A protein surface that mixes aromatic rings with charged side chains poses an awkward chemical problem. A binder has to cover the oily parts while leaving each charge either a partner or access to water. The target here, a B30.2/SPRY domain-containing protein from Osteoglossocephalai, presents such a mixture.

Target sequence: MSSSPRSDARDLTLDPNTAHRHLSLSEGNRKVIWVDEKQRYPDHPERFGNCEQVLCREGLSGPGPCYWEADWNGEWAVIGMAYKGISRTGGRKDCVLGYNRKSWSLESSNHSNTTWHNNNYTEFPVQSSPYYRVGVYLDWQAGILSFCRVSSNIRTHLHTFHTKFTEPLYPGFYVGSGSSVTLR

Starting sequence of the 65-residue helical minibinder: SLRRRVMRLLKNPRFLRAMLEELDEEDRERMKFFAEYGDNVPEEVFIDFYLRFFDMLYRFWAKLQ

The two are predicted to dock like this:
């Protein structure tokens, strides 16, 4: 796979108003860590209450493609994109990134990579050494959302979703127990 | 496959016992059912199980490392 457009992750920030109370934000709202001690966030209608997730402030749409990267550390994480209307307090199917029709995701661990959309998944084998950087390519007008892993300046394509997007897509993360995610 | 990875965990008697001890009665019965029959349930049933328990599954997969 050849090089994609340059990363714009520096223009993205996590939205503290959406963060689940088991998630602590740091590094200027560019890093999220799962923590045992519940954070004292004010109540907010956009806060995830039933899943350990956070969204970015920025909704991405056309014109032109976007590319961003995130690093995850720990046992596992979910990296994805969602419409703003994804459920914040509903059952896990309705709120977990990729498990519903309002979101698309890569569920990544030391043992597997699995992409999800609308309760459907595709599995990809993990290579012999762990790679924690995920790249996300969005061409909103073309209806293309792709996930890749990044290692040693090499981007390895994992999966492409083809769909007609009708709303801006917000980057977001489910952060597994003992794990962290950093926007790059 | 994801199902195979899940079933390897559920078929390990030490891990299954540890998982069951953390669950209430209703979920314990679900977990026992999947330990025995999960290889052969329809995909929708497997996904519903996975969605209910994946936080726990990841914690126990971490213990295998």
């Amino acid at each position: 796979m050849s090089s994609s457009p340059r990363s714009d992750a520096r223009d993205l920030t996590l939205d503290p108003n959406t963060a689940h109370r088991h998630l602590s934000l740091s590094e200027g709202n560019r890093k999220v860590i799962w923590v045992d001690e519940k954070q004292r966030y004010p109540d907010h209608p956009e806060r995830f209450g039933n899943c350990e997730q956070v969204l970015c402030r920025e909704g991405l749409s056309g014109p032109g493609p976007c590319y961003w990267e995130a690093d995850w550390n720990g046992e596992w994480a979910v990296i994805g994109m969602a419409y703003k209307g994804i459920s914040r307090t509903g059952g896990r199917k309705d709120c977990v990134l990729g498990y519903n029709r309002k979101s698309w995701s890569l569920e990544s661990s030391n043992h597997s990579n699995t992409t999800w959309h609308n309760n459907n998944y595709t599995e990809f084998p993990v290579q012999s050494s762990p790679y924690y950087r995920v790249g996300v390519y969005l061409d909103w007008q073309a209806g293309i959302l792709s996930f890749c892993r990044v290692s040693s300046n090499i981007r390895t394509h994992l999966h492409t979703f083809h769909t007609k997007f009708t709303e801006p897509l917000y980057p977001g993360f489910y952060v597994g127990s003992g794990s962290s995610v950093t926007l790059r | 496959s994801l199902r195979r990875r899940v079933m390897r965990l559920l078929k390990n008697p030490r891990f299954l016992r540890a998982m069951l001890e953390e669950l209430d009665e209703e979920d314990r019965e679900r977990m026992k059912f999947f330990a025995e029959y999960g290889d052969n349930v329809p995909e929708e049933v497997f996904i519903d199980f996975y969605l209910r328990f994946f936080d726990m599954l990841y914690r126990f997969w971490a213990k295998l490392q």

All structures and binding effects below come from a computer model's assessment of the interface, not from measurement. Each step makes substitutions in the incumbent, the best binder so far, and they carry forward only if the prediction improves.

## Step 1: E43D and L51P

Problem: Could E43D and L51P, both in the binder's fourth helix, give it a tighter hold on the target?

Solution: No, the predicted hold is looser. Neither the starting design nor this variant docks reliably, so there are no contacts to compare. Proline lacks the backbone hydrogen that helps knit a helix together, which may contribute.

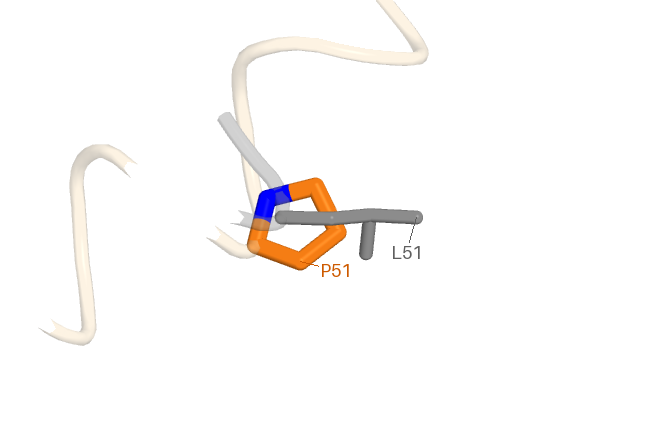
L51P, with the old binder laid onto the new pose, the old side chain gray and the new one orange; target residues, blue when drawn, are too distant here. Here and below, any dashes link polar atoms that lie close in one sampled model; the description keeps to bonds found in a majority of the models.

## Step 2: L2K, E43I and Y58F

Problem: With L2K in its first helix and E43I and Y58F in its fourth, would the binder hold on more firmly?

Solution: No, less firmly, by the model's estimate. The set adds a positive charge, removes a negative one and strips a hydroxyl from a ring. Without a trustworthy pose, the loss cannot be traced to any of them.

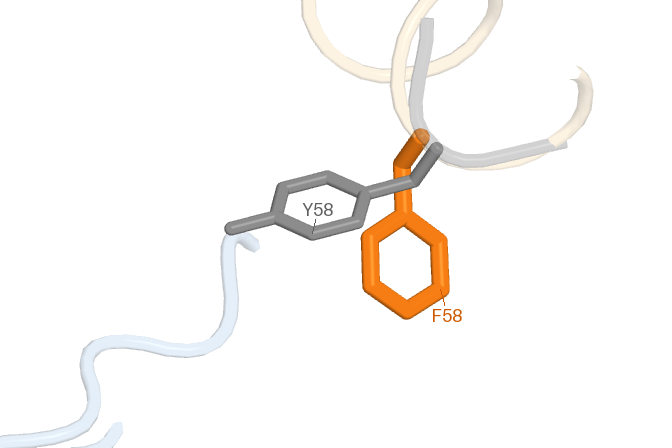
Y58F, with the old binder overlaid on the new pose and no target residue near enough to draw.

## Step 3: S1H, L2Y and R5S

Problem: Say whether S1H at the binder's tip, with L2Y and R5S in the first helix, raises binding.

Solution: It doesn't; it lowers predicted binding. This end of the chain gains two rings and loses a long, positive side chain, but where it sits on the target remains uncertain.

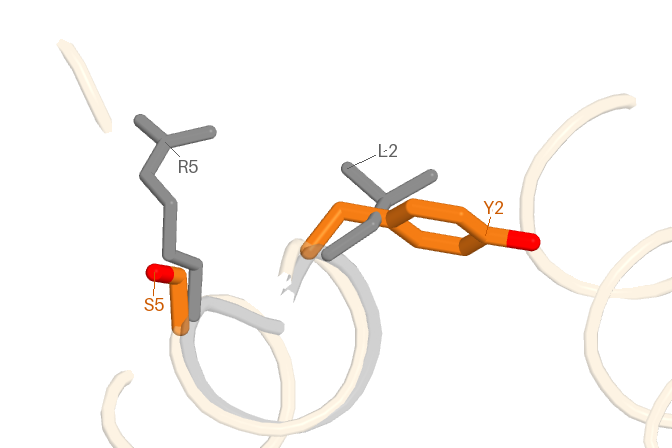
L2Y and R5S, with the old binder superimposed on the new pose and the target out of range.

## Step 4: F46D, L51V and Y58R

Problem: Could F46D, L51V and Y58R, all in the fourth helix, tighten the binder's hold?

Solution: No, the modelled hold loosens. Trading two aromatic side chains for charged ones could disturb the binder's own packing, though no dependable contacts support that inference.

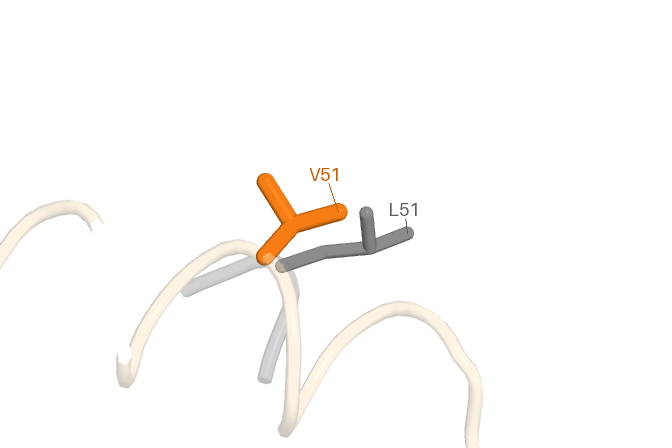
L51V, with the old binder placed over the new pose and no target residue close by.

## Step 5: E43V and Y58N

Problem: If the fourth helix carried E43V and Y58N, would the binder grip more firmly?

Solution: No, it is expected to grip less firmly. Valine and asparagine are both relatively poor helix formers. The docking is too uncertain to show whether that matters here.

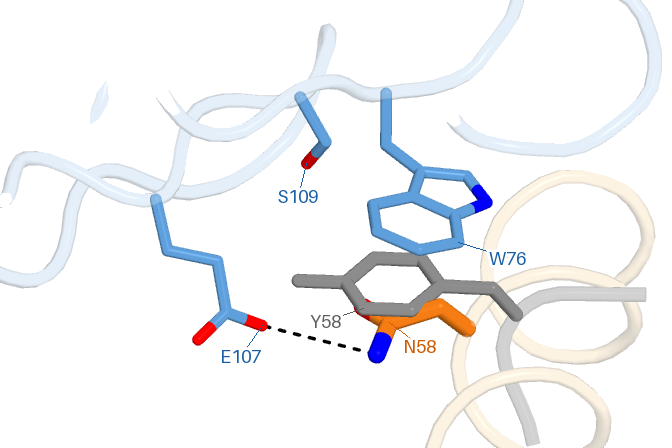
Y58N, shown with the target's Trp76, Glu107 and Ser109.

## Step 6: L2Y, R5L and F54Y

Problem: Say whether combining L2Y and R5L in the first helix with F54Y in the fourth raises binding.

Solution: It doesn't; computed binding falls. Position 54 keeps its ring and gains a hydroxyl, while the first helix gains a ring and loses a charge. No settled interface is available to explain the decline.

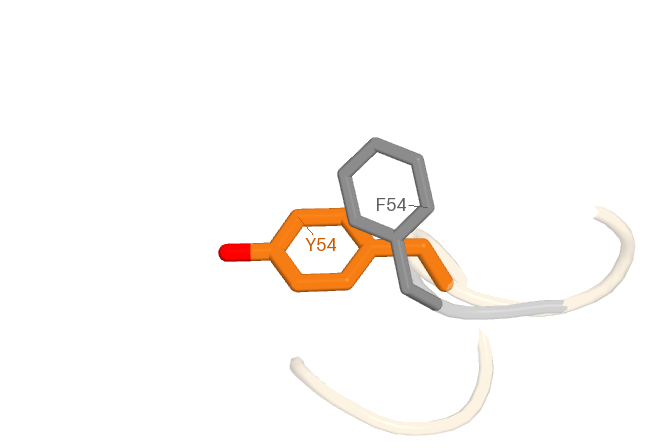
F54Y, with the old binder aligned to the new pose and the target too far away to draw.

## Step 7: S1H and A62K

Problem: Could S1H at the tip and A62K late in the fourth helix give a tighter hold?

Solution: No, a looser one is predicted. Two small side chains give way to larger, polar ones at opposite ends of the sequence, and neither has an identifiable partner that can be trusted.

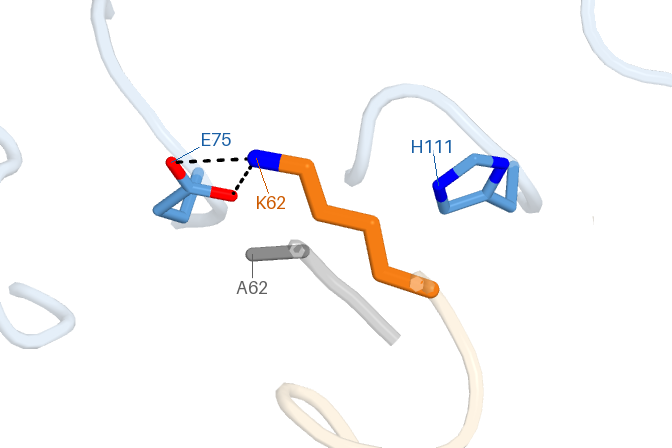
A62K, shown with the target's Glu75 and His111.

## Step 8: I47V, Y50F and D55S

Problem: Would the binder hold on more firmly with I47V, Y50F and D55S along its fourth helix?

Solution: No, less firmly in the prediction. Each substitution trims something: a methyl group, a hydroxyl or a negative charge. With the placement unresolved, the cost of each is unknown.

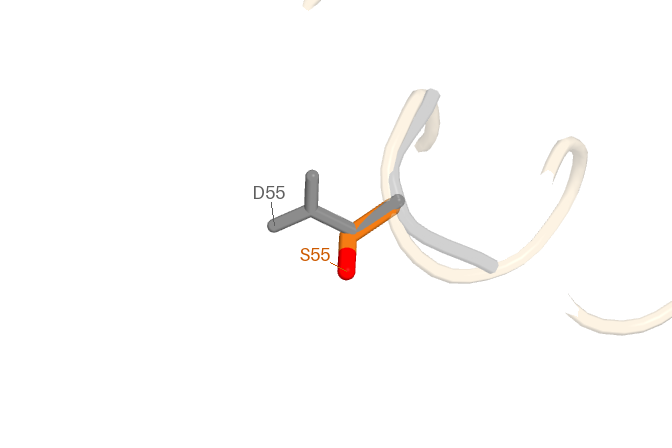
D55S, with the old binder overlaid on the new pose and no target residue in range.

## Step 9: E43V, I47T and Q65N

Problem: Say whether E43V and I47T in the fourth helix, plus Q65N at the chain's end, raise binding.

Solution: They don't; modelled binding drops. Valine and threonine branch close to the backbone, which helices tend to tolerate poorly, but there is no reliable contact evidence for a cause.

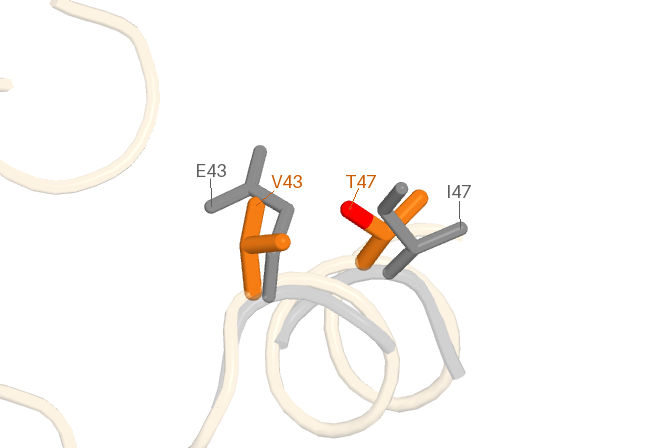
I47T and E43V, with the old binder laid over the new pose and no target residue nearby.

## Step 10: R3M, R5P and Y50M

Problem: Could R3M and R5P in the first helix, with Y50M in the fourth, strengthen the hold?

Solution: No, the computed hold weakens. The binder loses two positive charges and a ring, and proline may distort its first helix. Neither version docks clearly enough to separate these possibilities.

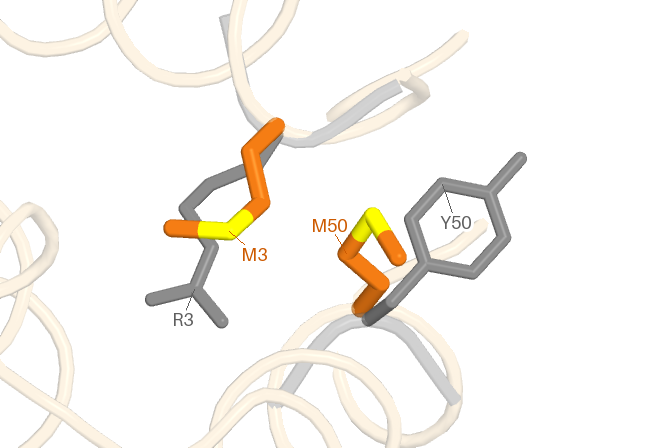
Y50M and R3M, with the old binder superimposed on the new pose and the target beyond drawing distance.

## Step 11: E43F, F54E and Y58V

Problem: Given E43F, F54E and Y58V in its fourth helix, would the binder cling more firmly?

Solution: No, less firmly, according to the model. An acid and a ring trade places, and position 58 shrinks. Burying the new glutamate would be costly, but its surroundings in the complex are uncertain.

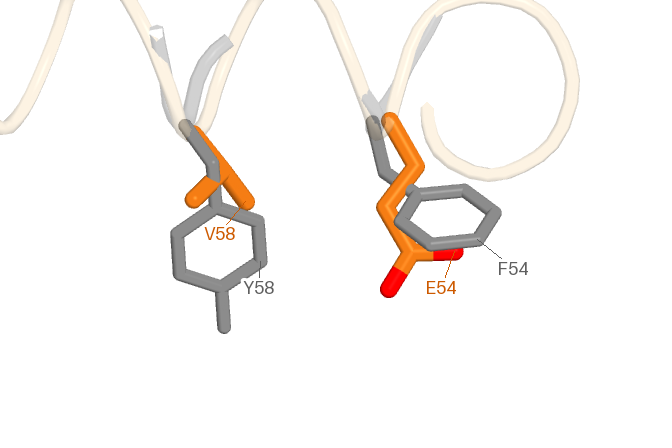
F54E and Y58V, with the old binder aligned to the new pose and no target residue close enough to show.

## Step 12: I47S and D55R

Problem: Say whether pairing I47S with D55R in the fourth helix raises binding.

Solution: It doesn't; predicted binding is lower. One substitution removes hydrophobic bulk and the other reverses a charge, with no credible pose to reveal which matters.

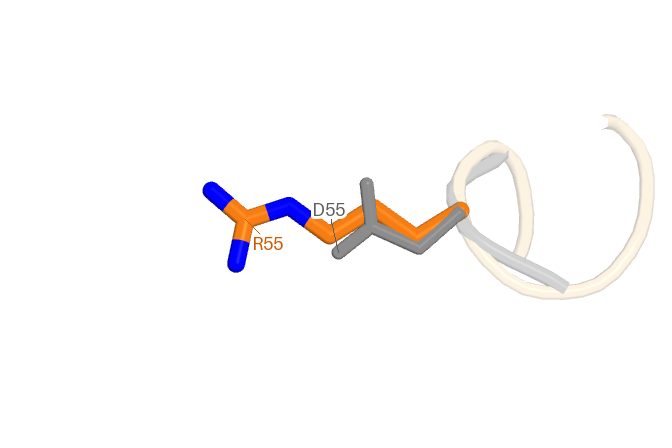
D55R, with the old binder placed on the new pose and the target too distant to appear.

## Step 13: L2Y, L51Q and D55Y

Problem: Could L2Y in the first helix, with L51Q and D55Y in the fourth, tighten the hold?

Solution: No, the predicted hold stays similar, and the starting design remains the incumbent. The new tyrosines might offset the lost leucines, but a tie between two doubtful poses says little about contacts.

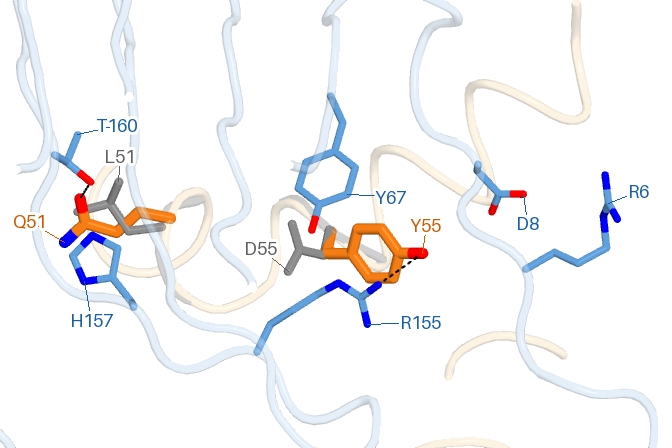
D55Y and L51Q, with the old binder laid onto the new pose, beside the target's Arg6, Asp8, Tyr67, Arg155, His157 and Thr160.

## Step 14: R5F and D55L

Problem: With R5F in the first helix and D55L in the fourth, would the binder hold on more firmly?

Solution: No, the model predicts a less firm hold. Two charged side chains become oily ones, yet the added hydrophobic surface produces no well-defined interface.

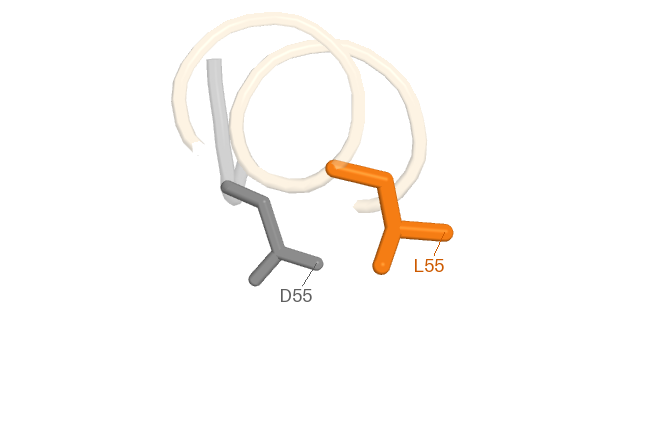
D55L, with the old binder overlaid on the new pose and no target residue within reach.

## Step 15: N12R, D39E and F54I

Problem: Say whether N12R and D39E in the binder's loops, with F54I in the fourth helix, raise binding.

Solution: They do, and the predicted gain is large. All three carry forward in the new incumbent. Where the starting design has no reliable placement, the binder now rests Ile54 against the target's Trp76. Its Arg12 and Glu39 make no consistent contact with the target.

Isoleucine is hydrophobic but smaller than phenylalanine, so it may fit better against the tryptophan ring. That reading agrees with the losing sets containing bulky tyrosine or charged glutamate here. Still, F54I is never tested alone, and the loop substitutions could help indirectly.

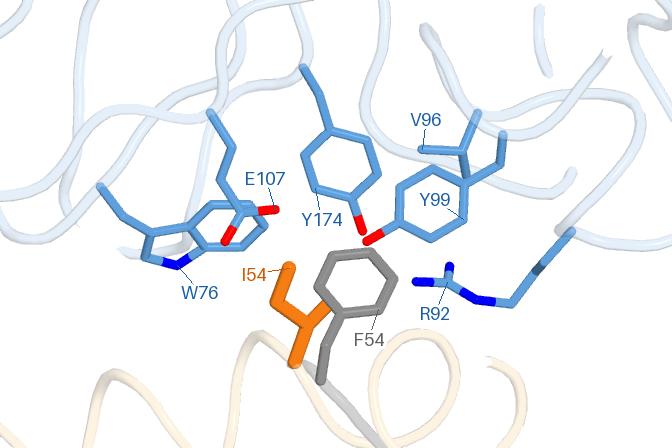
F54I, shown with the target's Trp76, Arg92, Val96, Tyr99, Glu107 and Tyr174.

## Step 16: Y58H and W61E

Problem: Could Y58H and W61E, late in the fourth helix, give the incumbent a tighter hold?

Solution: Yes, a tighter hold is predicted, and both are kept. The binder's Tyr58 lies against the target's Trp76, Glu107 and Ser109 and hydrogen-bonds to Glu107. His58, a smaller polar ring, preserves all of this except the Ser109 contact. The binder's Trp61 has no steady partner, whereas Glu61 meets the target's His111.

Elsewhere, the binder's Leu2 gains contact with the target's Trp116, while binder Ala62 loses touch with target Glu75, suggesting a small shift in seating. Glutamate may suit a histidine neighbour better than tryptophan does, but the credit cannot be divided between the substitutions.

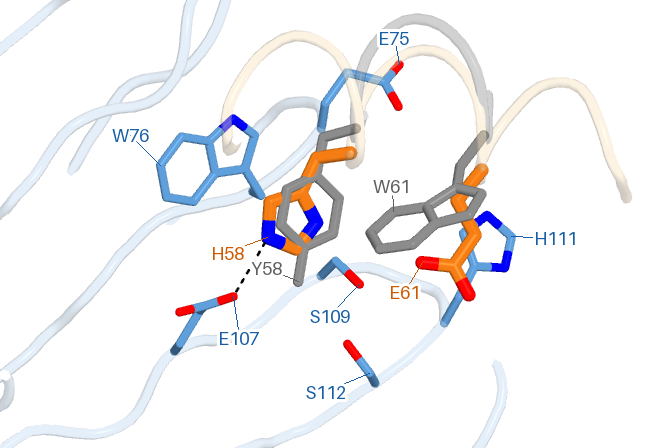
Y58H and W61E, shown with the target's Glu75, Trp76, Glu107, Ser109, His111 and Ser112.

## What the predictions favor

The best design overall comes from step 16 and carries N12R, D39E, F54I, Y58H and W61E. It is predicted to bind far better than the start, through a confidently modelled interface.

Final sequence: SLRRRVMRLLKRPRFLRAMLEELDEEDRERMKFFAEYGENVPEEVFIDFYLRFIDMLHRFEAKLQ

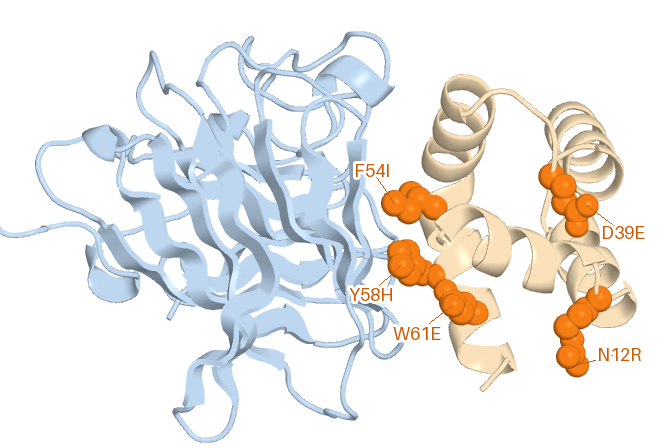
The final complex, with the target pale blue, the binder pale orange and side chains that differ from the start as orange spheres.

The predictions favor aliphatic side chains along the binder's fourth helix. Ile47 nestles against the target's Tyr99, Trp116 and Asn119. Leu51 covers the target's Arg92, Lys93, Val96 and Tyr99, and Ile54 meets its Trp76.

Polar partners flank this strip. The binder's Glu43 hydrogen-bonds to target Tyr121, its Asp48 forms a salt bridge with target Lys93, and its Asp55 hydrogen-bonds to target Trp76 and Ser177. The binder's polar rings, Tyr50 and His58, both hydrogen-bond to target Glu107, while its Glu61 and Gln65 touch target His111. From the first helix, Leu2 leans on the target's Trp116 and Tyr121, and Arg5 pairs with the target's Glu123 and Ser112.

The cautions are tentative, since they come from combined substitutions in a binder with no settled pose. The predictions lean against proline in the helices, a tyrosine or glutamate at binder position 54, and removing the charges at binder positions 5, 43 and 55. They favor compact hydrophobic side chains over the target's rings, bordered by groups that match its charges and hydrogen bonds.